# Substitutions in a minibinder against a 4Fe-4S ferredoxin-type protein

The target is a 4Fe-4S ferredoxin-type domain-containing protein from Alteromonadales, possibly a single domain of it: MTEQKVFVFRQENCVGCEACTVACQAGRQANEFVTVRDISQGEKTNHLGKQVAVFLSQSCHHCEEPICVEKCPVGAMVKRDDGIVHIDETLCVGCGACRMVCPYDAPKLDAKRGILSKCDMCKDRLDVGDKPFCVTGCPVQVLDVMDQSEALNLPGASLNGDGYEDLGTGPTTVFIKLRV

The starting design is a minibinder of 94 residues: QRHRHRHRHSRAYRRVHRVVLEVMMGGPMGEYGYDEEYAEGVMERMAEKLSEEKVEEVMEKTVEKLVEEGLSEEEAREEVEDVFEDLRERLRQQ

Backbone model:
Amino acid sequence: MTEQKVFVFRQENCVGCEACTVACQAGRQANEFVTVRDISQGEKTNHLGKQVAVFLSQSCHHCEEPICVEKCPVGAMVKRDDGIVHIDETLCVGCGACRMVCPYDAPKLDAKRGILSKCDMCKDRLDVGDKPFCVTGCPVQVLDVMDQSEALNLPGASLNGDGYEDLGTGPTTVFIKLRV
Amino acid sequence: QRHRHRHRHSRAYRRVHRVVLEVMMGGPMGEYGYDEEYAEGVMERMAEKLSEEKVEEVMEKTVEKLVEEGLSEEEAREEVEDVFEDLRERLRQQ
């Protein structure tokens, strides 16, 4: 029995260093620096009444109802039984339908190869018991991947995050709202 | 070759490549920063990677879209067929 894999993001502890972005790019050996995990910054008021920076590390959310799979005209976008959504590059023709319909702008154009590139949760590493590059590369250990039920049982688990909305596709990233 | 065969850079040739990409993408090519050179690349990869059945499906949708843009069905089919014939010839030379 295979359960939905999800990212876990301890947003309250993220310091915005971009190590996850660099680790993902370097580990995936992406041509022309195609970036599929990025940091965005916002602000919020903390418990002391001060405005503080809030960071969002974001990649594909491996949605429950991935519109990118539905709209791929050539069947290159695939959701696995464990919920990981990935692109079969042997079928992808680079048309960009997935990029156009993804509300999170997760697929990125790799113009040199003529295909779309997207976070695949480092499925080949997960399949042999390793962790994604963004997980191992985070110096403050705020990213992880696990089964959905395990993630949702963590203290402080939420499907909501600062600067983050469910935009109708059932994104699966679990946020931890507790500071550790 | 057909009497109505067009040069690769003609307006009709570029129109077909644009519409093929827009049919596959589901939206306007220019809004997302694609250009005609990229659309030609998509078409080449389509011919290299996809089954004949899938290519025919795309061709039919492209004809339908061209008719919506104002061509007669006969004109649309001729333009699409001319571009695919040109593509096959170029790919055989590679």

The site on the target consists mostly of loops, comprising Pro73, Val74 and the stretch from Glu89 to Gly96. Helical Ala97 and Met100 and the strand residues Leu109, Gly114 and Ile115 complete a surface that offers nonpolar side chains and exposed backbone.

The binder's first helix lays Leu21, Met24 and Met25 against this surface, and the following loop adds Tyr32 and Tyr34. Its second helix contributes Val42, along with Tyr38, Arg45 and Lys49, which hydrogen-bond to the target's backbone. Further along, binder Leu50 touches target Val74 and Val93, and binder Lys54 bonds to the backbone of target Pro73.

All structures and outcomes here are computed predictions, so real binding may differ. Each candidate makes its substitutions in the best design so far and is compared with it.

## Leucine 21 to alanine and methionine 25 to phenylalanine

This pair is predicted to be harmful and is dropped. In the starting binder, Leu21 rests against target Cys95 and Met25 against target Met100. The candidate cannot be placed reliably on the target, so there are no new contacts to explain the loss. Shrinking one side chain while enlarging its neighbour may spoil the fit of the helix.

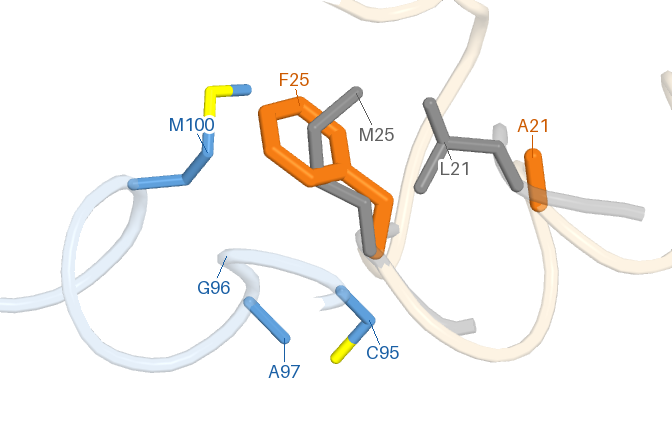
Leucine 21 to alanine and methionine 25 to phenylalanine, with old side chains in gray, new ones in orange, and target Cys95, Gly96, Ala97 and Met100 in blue. The close-ups each come from a single predicted structure, whose polar contacts are dashed; some don't hold up in repeat predictions, and the text doesn't count them.

## Tyrosine 38 to histidine

Predicted affinity is lower, and the starting design stays. Histidine keeps the tyrosine's hydrogen bond to the backbone of target Gly94 and its contact with target Leu109, but no longer nestles against Gly94. Binder Tyr34 also loses touch with target Leu109. The smaller, more polar ring probably covers this patch less well.

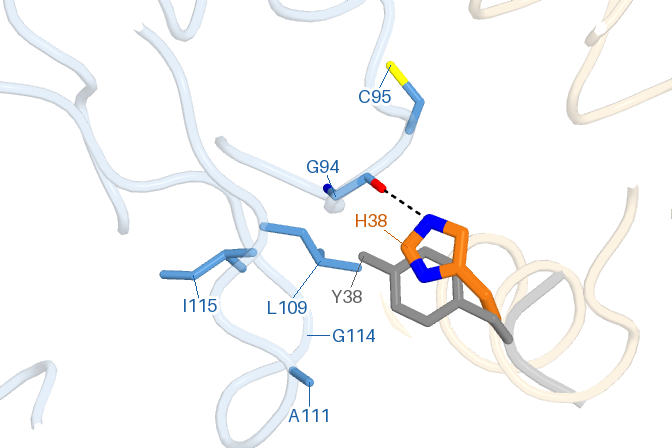
Tyrosine 38 to histidine, near target Gly94, Leu109 and Gly114.

## Methionine 24 to arginine and tyrosine 34 to threonine

The modelled interface deteriorates sharply, and neither substitution is kept. Beforehand, binder Met24 lies across target Pro73, Val93 and Cys95, while binder Tyr34 meets target Gly96 and Leu109. Afterwards, the binder's placement is uncertain. A charge in a nonpolar patch could be responsible, as could the loss of an aromatic ring.

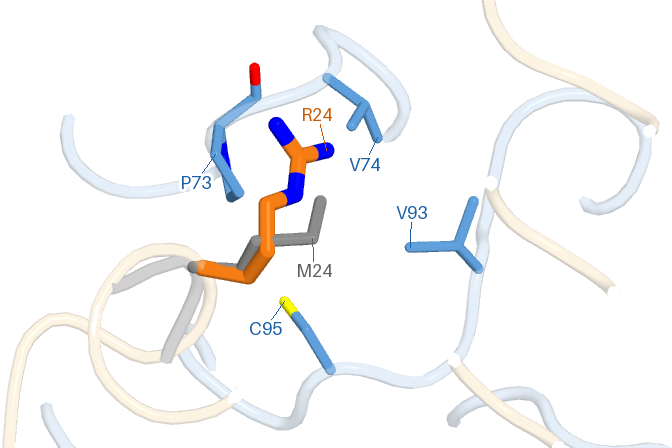
Methionine 24 to arginine, with the candidate laid onto the earlier design's pose beside target Pro73, Val74, Val93 and Cys95.

## Leucine 50 to histidine

This substitution is predicted to be helpful, and His50 is carried forward. In the loop after the binder's second helix, leucine touches target Val74 and Val93. Histidine stays against Val74, reaches target Leu91 and hydrogen-bonds to its backbone, which a leucine side chain cannot do.

Nearby, binder Met46 gains contact with target Val74 and Val93, and binder Lys49 with target Leu91, although binder Met24 lets go of Val93. The benefit plausibly comes from a ring that offers both a flat packing surface and a polar nitrogen.

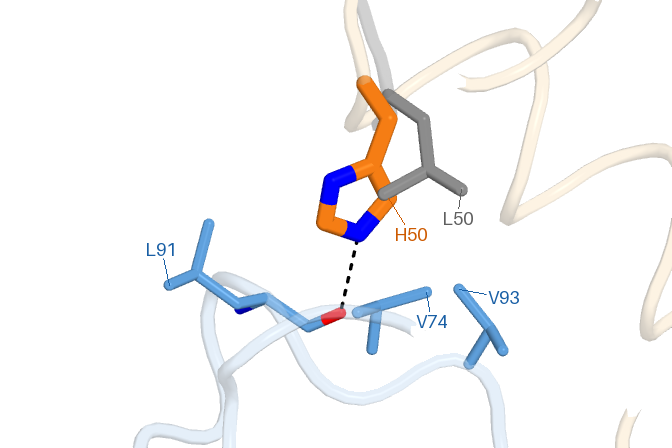
Leucine 50 to histidine, beside target Val74, Leu91 and Val93.

## Histidine 17 to leucine and methionine 25 to isoleucine

Predicted affinity is higher, so both substitutions join His50. Binder Ile25 keeps the methionine's contact with target Met100 and adds target Ala97, perhaps because a compact, branched side chain fits there. Position 17, also in the first helix, has no lasting contact in either form. Meanwhile, binder Tyr34 loses its packing against target Leu109, as does binder Tyr38 against target Gly94. The gain cannot be assigned to either substitution alone.

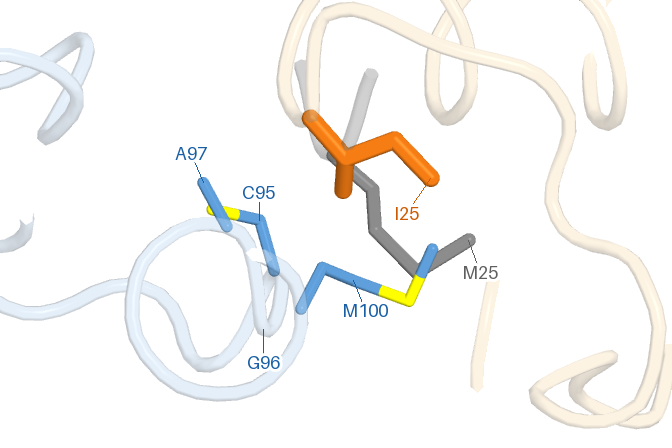
Methionine 25 to isoleucine, near target Cys95, Gly96, Ala97 and Met100.

## Glutamate 37 to aspartate

The modelled interface deteriorates, and Glu37 stays. Neither residue steadily touches the target, and the only change is that binder Tyr38 regains its packing against target Gly94, so the contacts do not explain the result. Aspartate generally favors helices less than glutamate does, which might matter in the binder's second helix.

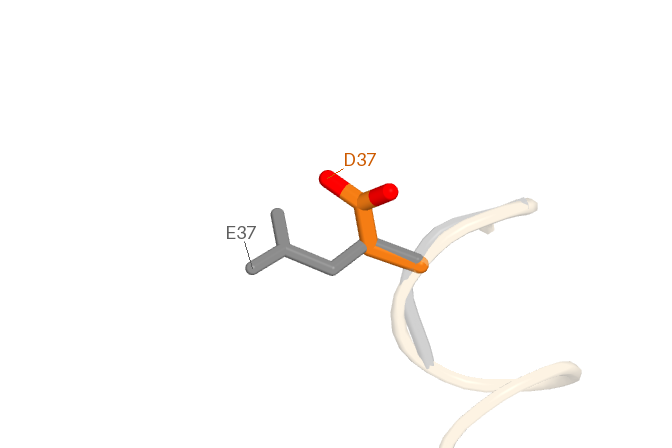
Glutamate 37 to aspartate, with no target residue close enough to be drawn.

## Methionine 24 to glutamate and tyrosine 38 to valine

Together these are predicted to be very harmful, and they are discarded. Binder Glu24 holds on to target Pro73 but loses Cys95. Binder Val38 makes no stable contact, whereas tyrosine bonds to the backbone of target Gly94 and leans on target Leu109 and Gly114. A carboxylate probably suits the first patch poorly, and valine seems too short for the second.

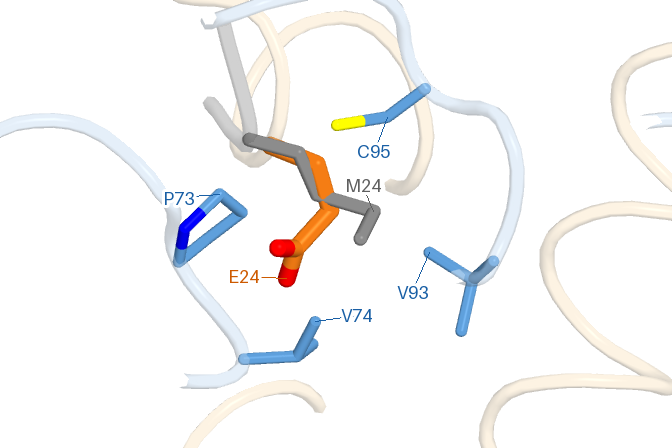
Methionine 24 to glutamate, beside target Pro73, Val74, Val93 and Cys95.

## Alanine 12 to arginine and tyrosine 38 to tryptophan

This candidate has lower predicted affinity and is set aside. Binder Trp38 preserves the backbone bond to target Gly94 and the contacts with target Leu109 and Gly114, and it adds packing against target Gly94 and Ala111. Binder position 12 has no steady contact before or after. The contacts give no clear reason for the loss, which could come from either substitution. Touching more of the target does not guarantee a better prediction.

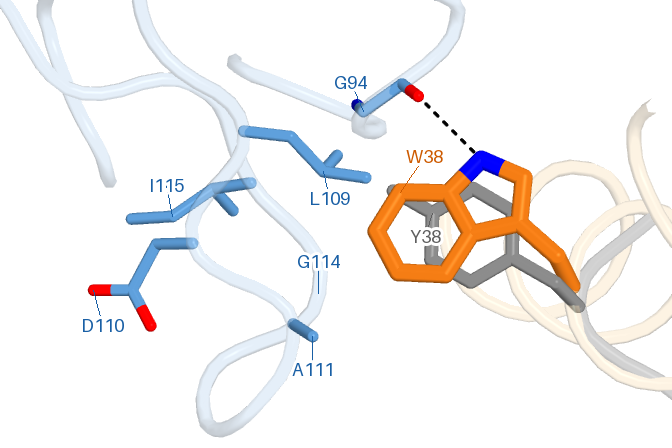
Tyrosine 38 to tryptophan, among target Gly94, Leu109, Ala111 and Gly114.

## Methionine 24 to phenylalanine and valine 67 to glutamate

Predicted affinity falls steeply, and the pair is dropped. Binder Phe24 touches target Pro73 and Cys95 just as methionine does, and binder position 67 engages the target in neither form, so the contacts leave the loss unexplained. The rigid ring may fit awkwardly, or the new charge may disturb the binder's third helix.

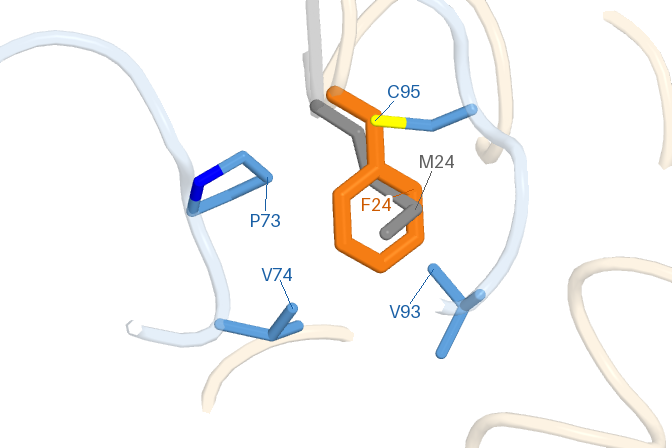
Methionine 24 to phenylalanine, near target Pro73, Val74, Val93 and Cys95.

## Arginine 45 to methionine and lysine 49 to methionine

The modelled interface deteriorates badly, so both original residues remain. Binder Arg45 hydrogen-bonds to the backbone of target Val93 and Gly114, and binder Lys49 to that of target Glu89 and Cys92. Methionine is also long and flexible, but its side chain cannot donate these bonds. That may be why no dependable arrangement of the complex emerges, though the share of each position is unknown.

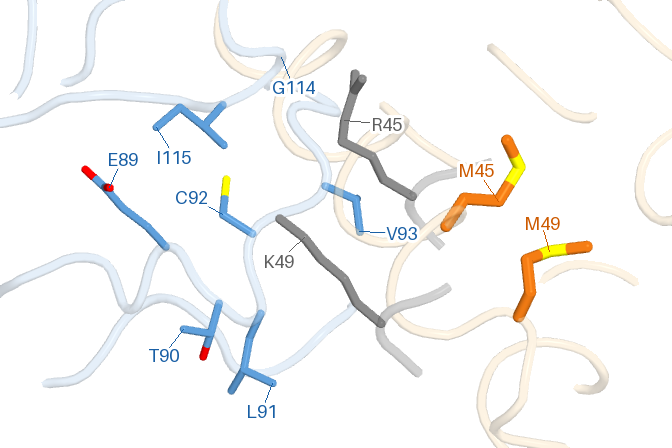
Arginine 45 and lysine 49 to methionine, with the candidate laid onto the earlier design's pose near target Glu89, Cys92, Val93 and Gly114.

## Valine 23 to alanine and methionine 43 to alanine

The modelled interface improves, and both alanines join Leu17, Ile25 and His50. Neither position has a steady target contact before or after, but their neighbours adjust. Binder Met24, Tyr34 and Tyr38 gain packing against target Val93, Met100 and Gly94 respectively, while binder Ile25 loses target Ala97. The effect appears indirect: alanine favors helices, and smaller side chains may let the first and second helices settle differently.

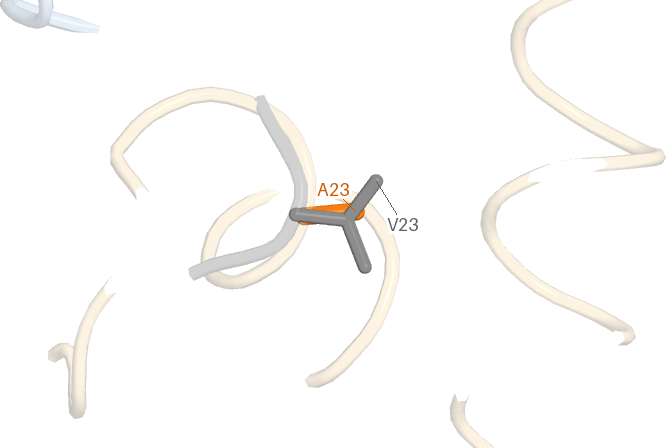
Valine 23 to alanine, with no target residue near enough to be shown.

## Isoleucine 25 to lysine

Lysine is predicted to be strongly harmful, and Ile25 is retained. In the best design so far, the isoleucine touches target Cys95 and Met100, whereas lysine keeps only Met100. Binder Met24 also loses target Val93 and Cys95, and binder Tyr34 loses target Met100. A charged group probably unsettles this whole nonpolar cluster, since shielding a charge from water is costly.

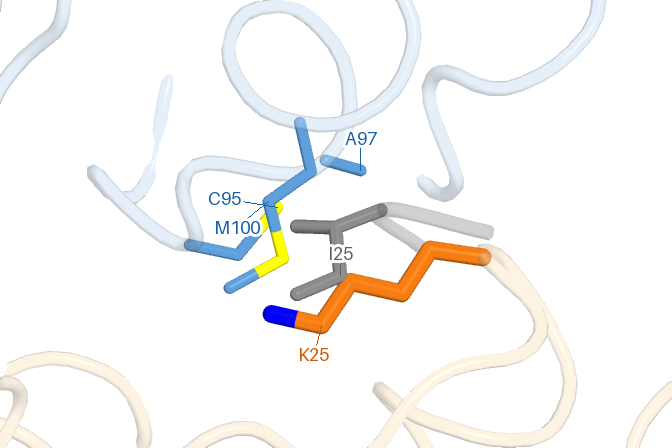
Isoleucine 25 to lysine, with the old binder laid onto the new pose beside target Cys95, Ala97 and Met100.

## Tyrosine 34 to aspartate and lysine 49 to serine

Predicted affinity is much lower, and the candidate is discarded. By this stage, binder Tyr34 bonds to the backbone of target Cys95 and lies against target Cys95, Met100 and Leu109. Binder Lys49 runs along target Thr90 and Leu91 and bonds to the backbone on either side. Both replacements are probably too short for these roles, but the candidate's position is too uncertain for its contacts to be read.

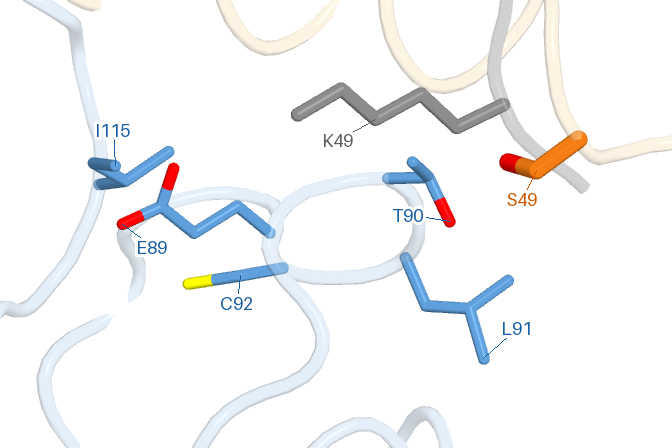
Lysine 49 to serine, with the candidate laid onto the earlier design's pose near target Glu89, Thr90, Leu91 and Cys92.

## Isoleucine 25 to phenylalanine and tyrosine 38 to leucine

Here the modelled interface deteriorates greatly, and neither change is kept. Binder Phe25 stays on target Cys95 but trades target Met100 for Gly96 and Ala97. Binder Leu38 only grazes target Gly94, without the tyrosine's hydrogen bond or its contact with target Leu109. Binder Leu21 and Met24 also lose target Cys95 and Val93 respectively. Crowding at position 25 and lost reach at position 38 could both contribute.

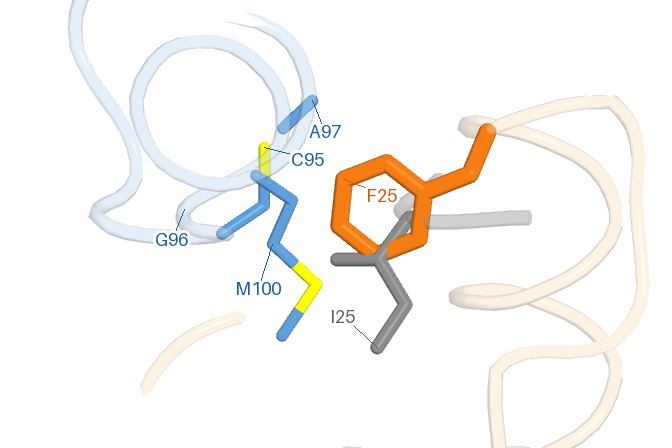
Isoleucine 25 to phenylalanine, beside target Cys95, Gly96, Ala97 and Met100.

## Leucine 21 to glycine and lysine 49 to arginine

The pair is predicted to do considerable harm and is dropped. Binder Gly21 has no side chain to replace the leucine against target Cys95, and glycine tends to loosen helices. Binder Arg49 keeps the backbone bond to target Cys92 but loses the bond to target Glu89 and the packing along Thr90 and Leu91. Binder Met24 and Tyr34 also part from target Val93 and Met100 respectively. Whichever substitution costs more, keeping the positive charge does not preserve the lysine's contacts here.

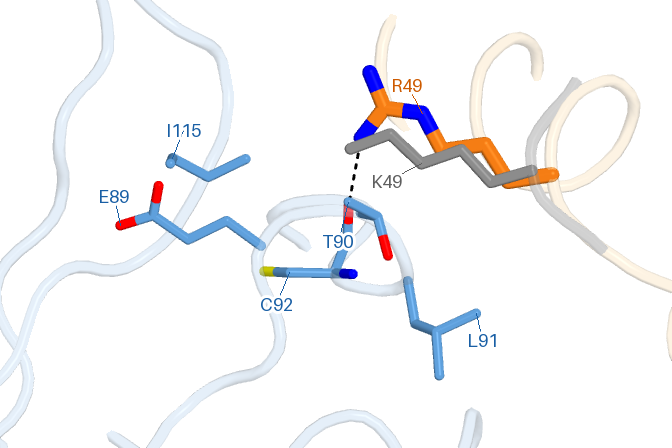
Lysine 49 to arginine, near target Glu89, Thr90, Leu91 and Cys92.

## Tyrosine 32 to glutamate and histidine 50 to leucine

Predicted affinity drops sharply, and the best design so far stands. Binder Glu32 gives up the tyrosine's contact with target Met100. Binder Leu50 returns to target Val74 and Val93, without the histidine's bond to target Leu91. Elsewhere, binder Ile25 shifts from target Cys95 to Ala97, and binder Tyr34 loses target Met100 and its bond to Cys95. The earlier gain from His50 alone suggests that reversing it accounts for part of this loss.

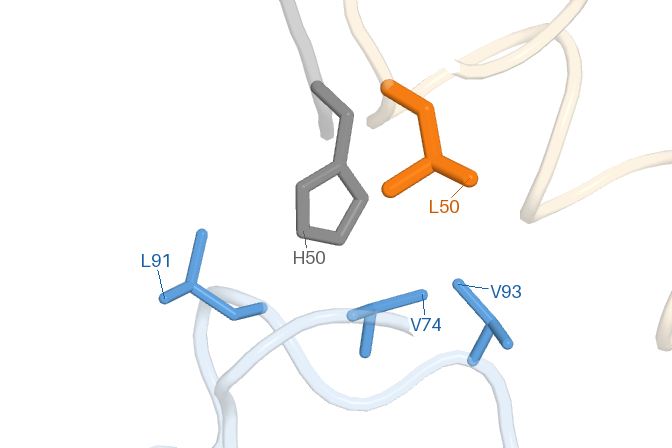
Histidine 50 to leucine, beside target Val74, Leu91 and Val93.

## Tyrosine 34 to glycine

The modelled interface deteriorates severely, so Tyr34 stays. Glycine retains neither the backbone bond to target Cys95 nor the packing against target Cys95, Met100 and Leu109. Binder Tyr32 also loses target Met100, and binder Met24 loses target Val93. Because this substitution comes alone, it points to the tyrosine itself, which probably both covers the target and steadies the binder's loop.

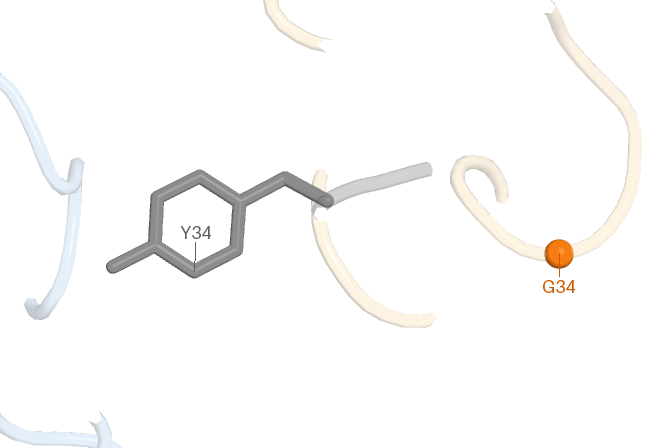
Tyrosine 34 to glycine, with the old binder laid onto the new pose and no target residue close enough to be drawn.

## Isoleucine 25 to methionine and histidine 50 to glutamate

These substitutions are predicted to be harmful and are not kept. Binder Met25 touches target Met100 but not Cys95. Binder Glu50 sits against target Val74 and Val93 and lacks the histidine's contact and bond with target Leu91. Binder Lys54 gains target Val74, but binder Tyr34 loses target Met100 and its bond to Cys95. The missing backbone bonds may explain the decline, though the two substitutions cannot be separated.

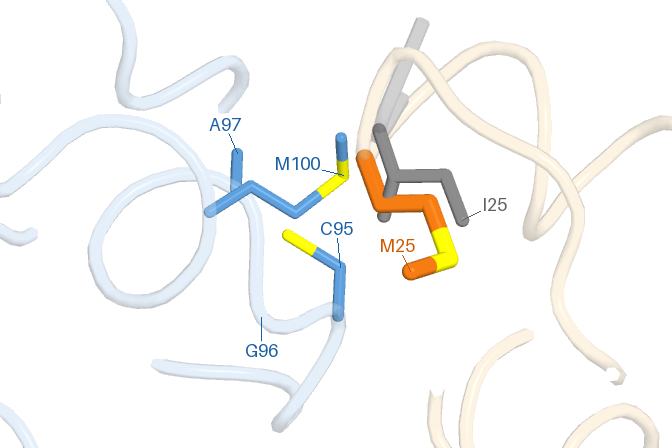
Isoleucine 25 to methionine, near target Cys95, Gly96, Ala97 and Met100.

## The final design

The best design overall combines histidine 17 to leucine, valine 23 to alanine, methionine 25 to isoleucine, methionine 43 to alanine and leucine 50 to histidine. Its modelled interface is much improved over the start and is predicted with confidence.

Its sequence is: QRHRHRHRHSRAYRRVLRVVLEAMIGGPMGEYGYDEEYAEGVAERMAEKHSEEKVEEVMEKTVEKLVEEGLSEEEAREEVEDVFEDLRERLRQQ

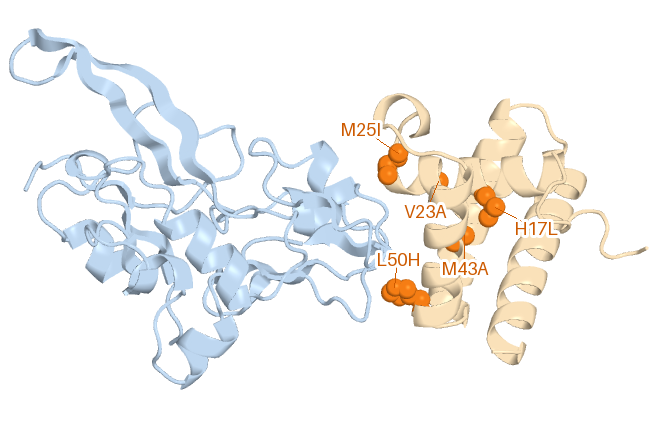
The whole final complex, with the target in pale blue, the binder in pale orange and the side chains that differ from the start as orange spheres.

## What this target wants from a binder

The predictions favor nonpolar cover over target Pro73, Val74, Val93, Cys95 and Met100. Binder Leu21, Met24, Ile25, Val42 and Met46 supply it with medium-sized side chains, joined by the ring of Tyr32.

They also favor side chains that pack while hydrogen-bonding to the target's backbone. In the binder, these are tyrosines at 34 and 38, arginine at 45, lysine at 49 and histidine at 50. Single substitutions support Tyr34, Tyr38 and His50 directly, whereas the evidence for Arg45 and Lys49 comes from pairs. Away from the interface, Leu17, Ala23 and Ala43 belong to favored candidates, but their individual effects are unknown.

The predictions argue against lysine at binder position 25, glycine at 34, aspartate at 37 and histidine at 38. Less directly, paired substitutions warn against charges at 24 and 32, phenylalanine at 24 or 25, very small residues at 21, other replacements for the tyrosines at 34 and 38, and giving up the long hydrogen-bond donors at 45 and 49.